The target is CcmA, the ATP-binding protein of a heme ABC exporter from Nocardiaceae, possibly a single domain of it. The site lies mainly among the helices, strands and loops near its C-terminus. The binder is a nanobody, and both chains are numbered sequentially.

Target sequence: MASEILVKGTHVGFSRGSRIVFDNAAFEVSAGQRVGLVGANGSGKTTLMRLICGLLEPATGLVTTFGQRASRMNLESRRKTSLFLGGEASLYGRLTARENIQYFAQLGGMSRSESRNATRSIMSALDITWFADKAIRETSRGMRQRVALARALVHQPELVLLDEPTTGMDVEGVQLFQDLVASEVLRGTAMLISGHNALELTEICDNYWVTSNGTVYPAMRHTLDLLPNLPAADALRQALCGVRFV

Starting nanobody: QVQLQESGGGLVQAGESLRLSCAASGGTFSIVAMGWFRQAPGKEREFVASITWSSGRTYAMDFVKGRFTISRDNSKNTLYLQMNSLKPEDTAVYYCAAVQLLVRGTSRRLHLYWGQGTQVTVSS

Modelled complex:
Amino acid sequence: MASEILVKGTHVGFSRGSRIVFDNAAFEVSAGQRVGLVGANGSGKTTLMRLICGLLEPATGLVTTFGQRASRMNLESRRKTSLFLGGEASLYGRLTARENIQYFAQLGGMSRSESRNATRSIMSALDITWFADKAIRETSRGMRQRVALARALVHQPELVLLDEPTTGMDVEGVQLFQDLVASEVLRGTAMLISGHNALELTEICDNYWVTSNGTVYPAMRHTLDLLPNLPAADALRQALCGVRFV
Amino acid sequence: QVQLQESGGGLVQAGESLRLSCAASGGTFSIVAMGWFRQAPGKEREFVASITWSSGRTYAMDFVKGRFTISRDNSKNTLYLQMNSLKPEDTAVYYCAAVQLLVRGTSRRLHLYWGQGTQVTVSS
């Protein structure tokens, strides 16, 4: 049985000023799929996520999310998405960890009782409960990162875009994140997760995309083992020059 | 299709050396990288070392650094693994792998090919 396609990019082009970020890129994400997004800084990882959630419009081609042009998704569809762009600076410093998570659950469309239950559950999963009632400004960087991730996931979106979600976490925090993503709570959630080091994501992603040279290349885990230095963009470019069209 | 054939495995004593070869044939245009994996009995297949085909840039896992050297001969489409100072824990089936870039119309895909494997056994 084929999984529902949630995101589709077709002949996608995008530029930032004179810099071409994407030229004729194609991609798709299916329901429940866990995709690791790997590429050098500046290769288009964050731009791709913004195109998928509708914060950017492609210059050419089309990006659809939940069957709609991503930039024109209705409110219901926007509530099914979540974008994490890193940095605890977006948390409300005078509010507690619990309050930051619960408020965002309500913004995601949850009732008060639903948001309380979901908040309790995700705080337990990310080991937040013991500091849940501390004001965010009184917490460590690692604690704030856990809260920011909890806030992004609490309303159980159907599609989550996580830009370097483990940056700044200790080993324990990375493990808690991996366990949460693999848990029953998020079983049906499709995810696109970026990172420098795909090896940290191997427990949670089953497919990978490599961003390089203005496009997106689907790859398997062991393919990435053979390409551990993502500045191997020169090798990919040379291979593209030698390709026979079938 | 790319076809990979390993050779050079065998039984050796601890401290000895072996050289593995992997010949690539059958549509080898657009190979991006090649490398070696190994699989010990009851364990998952693990990455050992790789080489970017056009540039010759290499990478190897820490557990083999200083002992194993990966290389290639572009003119013969052949990958090598020189294994020195072998230990009993290096005993495994060694697999050659290659990544090829495939283009069909507008679709671009990195496809992974495997060899059949060659047994390396290191006795104490």

Every structure and outcome here comes from computation, not experiment. Each mutant is compared with the parent sequence, the best design up to that point. Edited residues always belong to the nanobody.

## Mutant 1

The starting nanobody has no reliable placement on the target, so its residues have no assignable contacts. What happens with Ser50 to Ile in CDR2 and Arg108 to Asp in CDR3?

The modelled interface deteriorates. The placement stays uncertain, so contacts offer no explanation.

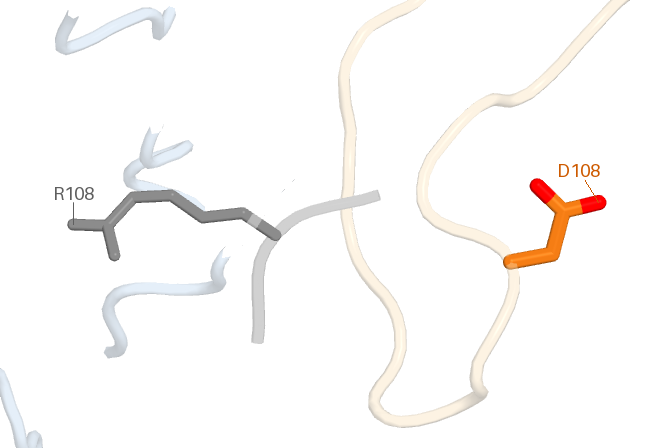
Arg108 to Asp, with no target residue near enough to draw; close-ups show old side chains in gray, new ones in orange and target residues in blue. Only one of the repeated predictions is pictured each time, with dashes for its possible hydrogen bonds; the text goes by what most predictions agree on, which may be fewer bonds.

## Mutant 2

How does Leu101 to Tyr, which puts an aromatic ring in CDR3, fare?

The edit is computed to be unfavorable. Neither version docks convincingly, leaving the cause open.

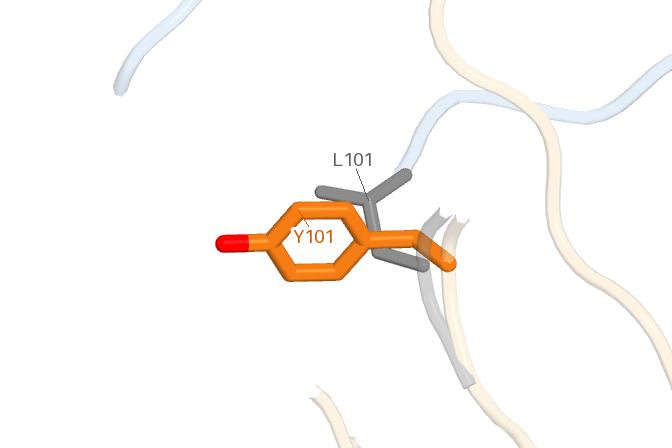
Leu101 to Tyr, with no target residue within drawing range.

## Mutant 3

What follows from Tyr59 to Gln in CDR2 with Val99 to Gly in CDR3?

The modelled interface deteriorates. Both edits remove nonpolar surface, but no dependable pose shows whether that matters.

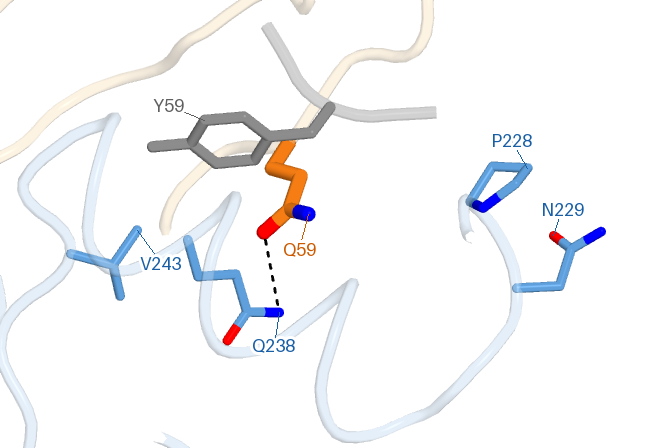
Tyr59 to Gln, with target Pro228, Asn229, Gln238 and Val243.

## Mutant 4

Gly35 to Tyr adds a large side chain to CDR1. What is its effect?

It is computed to be unfavorable, again with no trustworthy contacts to interpret.

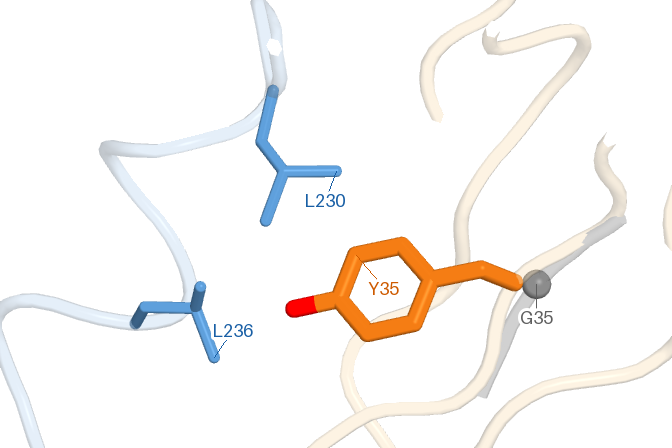
Gly35 to Tyr, with target Leu230 and Leu236.

## Mutant 5

How does CDR3 respond to two new charges, Val99 to Lys and Gly105 to Glu?

The modelled interface deteriorates. The complex remains ill defined, and the two effects cannot be separated.

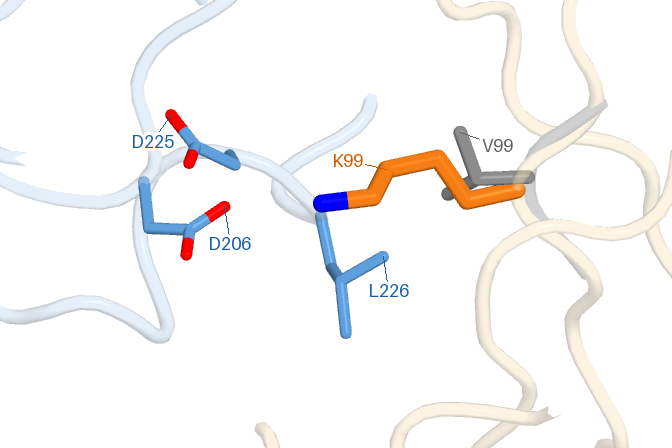
Val99 to Lys, with target Asp206, Asp225 and Leu226.

## Mutant 6

What about Ser30 to Asp in CDR1 with Leu110 to Asn in CDR3?

This more polar pair is computed to be unfavorable, for no reason the uncertain pose can reveal. The starting design remains the parent sequence.

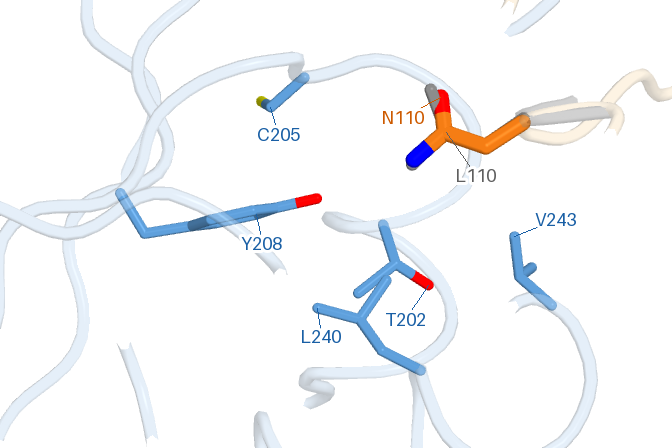
Leu110 to Asn, with target Thr202, Cys205, Tyr208, Leu240 and Val243.

## Mutant 7

Thr106 in CDR3 likewise has no assignable partner. What does Thr106 to Pro do?

The modelled interface improves, and this mutant becomes the parent sequence. A credible pose appears, with Pro106 against target His11. Proline restricts the backbone, so it may hold the loop in a shape that suits the target.

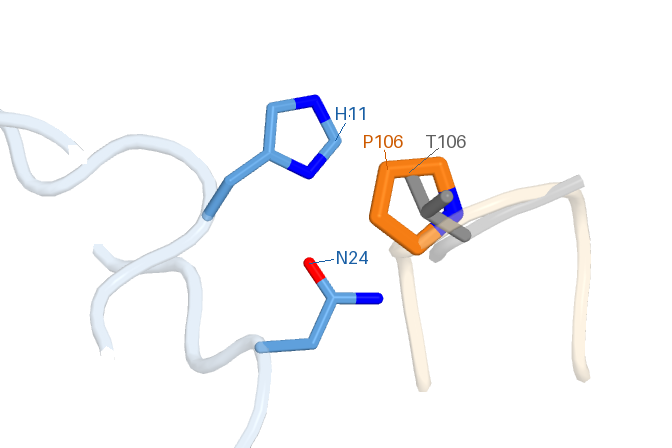
Thr106 to Pro, with target His11 and Asn24.

## Mutant 8

Val99 in CDR3 now rests against target Thr223 and Leu226. What comes of Val99 to Thr?

The modelled interface deteriorates sharply, and the edit is dropped. The pose is no longer reliable. Threonine has nearly valine's shape but replaces a methyl with a hydroxyl, which is probably costly to bury beside Leu226. The earlier glycine and lysine mutants fit a preference for valine, though each carries a second edit.

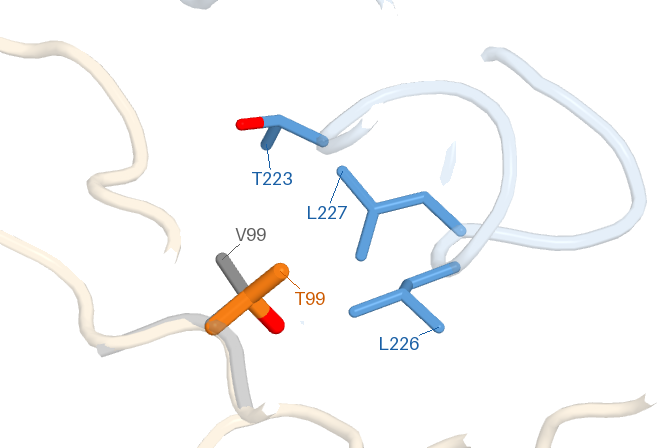
Val99 to Thr, with target Thr223, Leu226 and Leu227.

## Mutant 9

Met34 in CDR1 grazes target Leu226, while Ser107 in CDR3 has no consistent partner. How do Met34 to Val and Ser107 to Ile fare together?

The pair is computed to be favorable, and both edits are carried forward. Val34 still only brushes Leu226, whereas Ile107 settles against target Ala26. The nanobody's Leu110 loses its packing against target Thr223. Isoleucine's added nonpolar contact is a plausible source of the gain, but neither edit is tested alone.

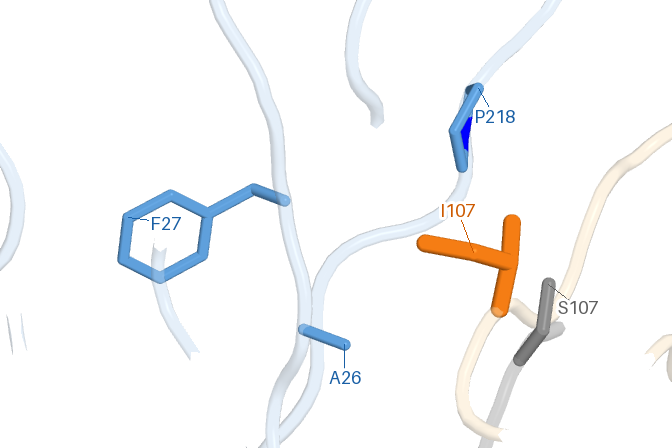
Ser107 to Ile, with target Ala26, Phe27 and Pro218.

## Mutant 10

In CDR3, Leu102 makes no lasting target contact, and Val103 lies against target Val243 and Phe245. What results from Leu102 to Val with Val103 to Met?

The modelled interface improves greatly, and both edits join the parent sequence. Val102 lightly touches target Phe245 and Val246. Met103 keeps the Phe245 contact, gives up Val243 and forms a backbone-to-backbone hydrogen bond with Val246.

CDR1 rearranges its contacts too. Phe29 gains a backbone hydrogen bond with target Arg244, and both Phe29 and Ser30 meet Val246. Meanwhile Val32 leaves target Ala235 and Leu236, and Ala33 leaves Leu226. The pair seems to let both loops clasp the target's C-terminal tail, although the credit cannot be divided.

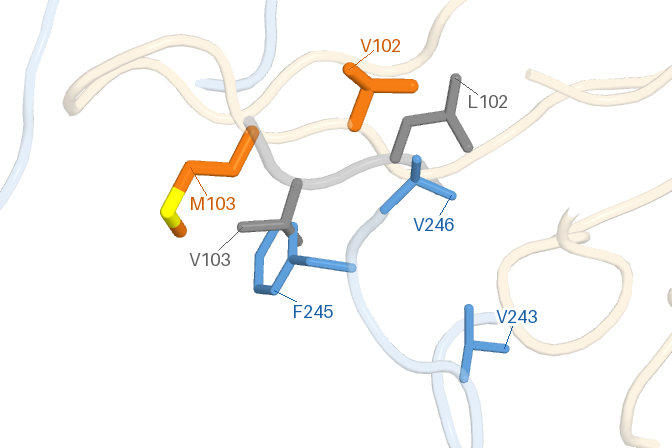
Val103 to Met and Leu102 to Val, with target Val243, Phe245 and Val246.

## Mutant 11

Ser50 in CDR2 touches target Leu226 and hydrogen-bonds to its backbone. Leu101 in CDR3 nestles among target Tyr217, Leu240, Val243 and Phe245, with a backbone hydrogen bond to Val246. What happens with Ser50 to His and Leu101 to Met?

The pair is computed to be strongly unfavorable and is discarded. No dependable pose remains. Histidine may be too bulky for serine's place, or flexible methionine may fill the hydrophobic cluster less well than branched leucine.

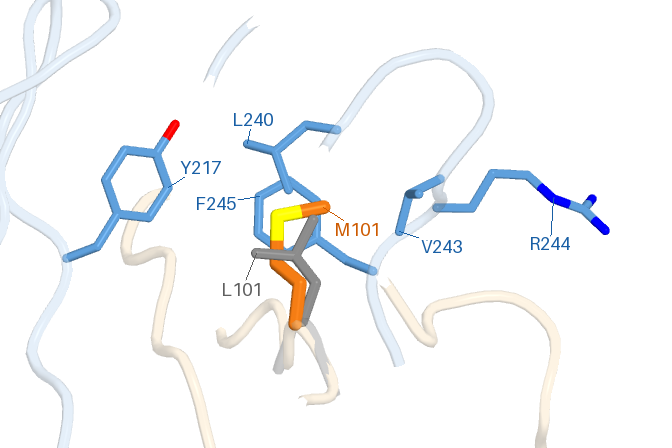
Leu101 to Met, with target Tyr217, Leu240, Val243, Arg244 and Phe245.

## Mutant 12

Val32 in CDR1 contacts target Leu227, Ala239 and Leu240. Leu110 in CDR3 lies against target Tyr217 and Leu236, and its backbone hydrogen-bonds to Pro218 and Thr223. What is the effect of Val32 to Ile with Leu110 to Glu?

The modelled interface deteriorates severely, so neither edit is kept. The placement becomes uncertain. Burying a charge among nonpolar neighbors is a likely penalty, though isoleucine's extra carbon could also crowd position 32.

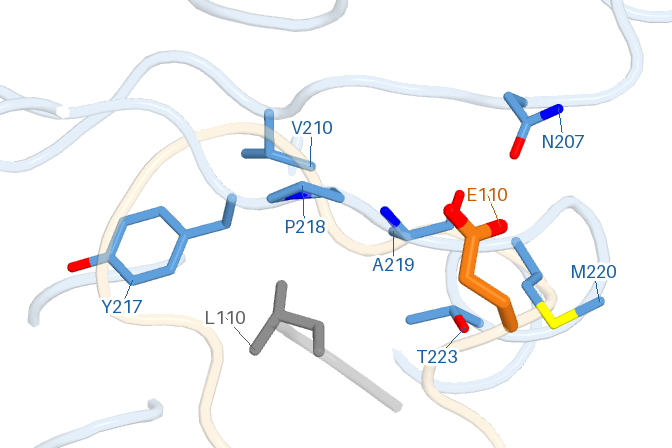
Leu110 to Glu, with target Val210, Tyr217, Pro218 and Thr223.

## Mutant 13

Ser50 retains its hydrogen bond to target Leu226, and Tyr59, also in CDR2, leans on target Pro228 and Asn229. How do Ser50 to Ile and Tyr59 to Trp fare?

They are computed to be highly unfavorable, and the parent sequence stands. The model no longer settles on a pose. Isoleucine lacks serine's hydroxyl, and both edits add bulk. Every Ser50 replacement tried is larger and fares worse, suggesting limited room, but none is made alone.

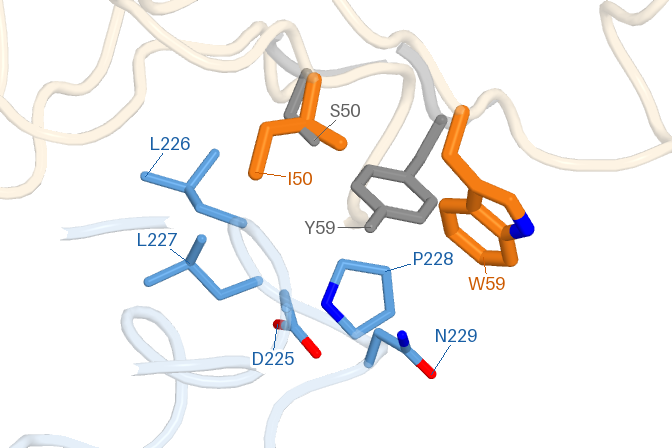
Tyr59 to Trp and Ser50 to Ile, with target Asp225, Leu226, Leu227, Pro228 and Asn229.

## Mutant 14

Leu110 still sits against target Tyr217 and Leu236 while making its backbone hydrogen bonds. What does Leu110 to Thr do by itself?

The modelled interface deteriorates steeply, and the edit is set aside. With the pose goes any reliable picture of the contacts. Threonine could in principle make the same backbone bonds, so leucine's longer, nonpolar side chain probably holds this segment in place. That reading also fits the asparagine and glutamate mutants.

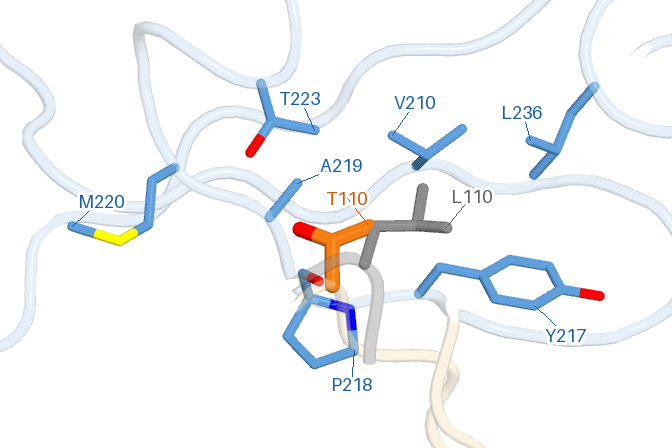
Leu110 to Thr, with target Val210, Tyr217, Pro218, Thr223 and Leu236.

## What the target wants

The best design is mutant 10, which carries Met34 to Val, Leu102 to Val, Val103 to Met, Thr106 to Pro and Ser107 to Ile. Its modelled interface is confidently placed and far better than the starting design's.

Its sequence: QVQLQESGGGLVQAGESLRLSCAASGGTFSIVAVGWFRQAPGKEREFVASITWSSGRTYAMDFVKGRFTISRDNSKNTLYLQMNSLKPEDTAVYYCAAVQLVMRGPIRRLHLYWGQGTQVTVSS

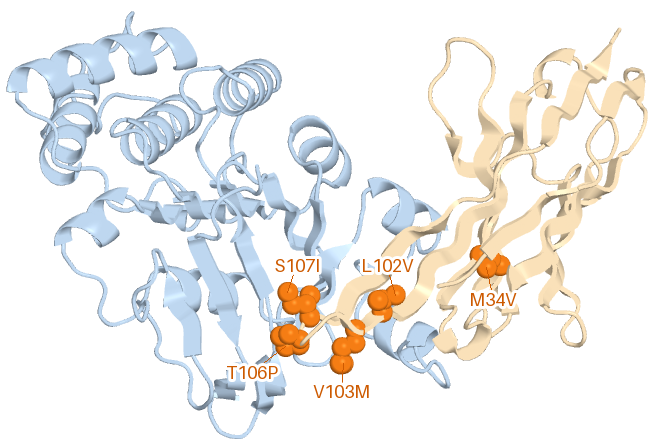
The whole final complex, with the target pale blue, the nanobody pale orange and side chains that differ from the start as orange spheres.

The predictions favor a largely hydrophobic CDR3 secured by backbone hydrogen bonds. Single edits give the clearest evidence: nonpolar Val99 against target Thr223 and Leu226, Leu110 against Tyr217 and Leu236, and rigid Pro106, which ends up beside Ala26. With less certainty about individual credit, they favor Leu101 and Met103 along the target's tail, and Ile107 against target Ala26, Phe27, Glu28 and Pro218.

Outside CDR3, the model supports compact Val32, small hydrogen-bonding Ser50 and aromatic Tyr59. Framework residues Phe37, Phe47 and Trp114 cover the target around His222, Asp225 and Leu226, though no edit tests them.

The predictions argue against polar or charged side chains at nanobody positions 99 and 110 and, more tentatively, against added bulk at 50 or replacing leucine at 101.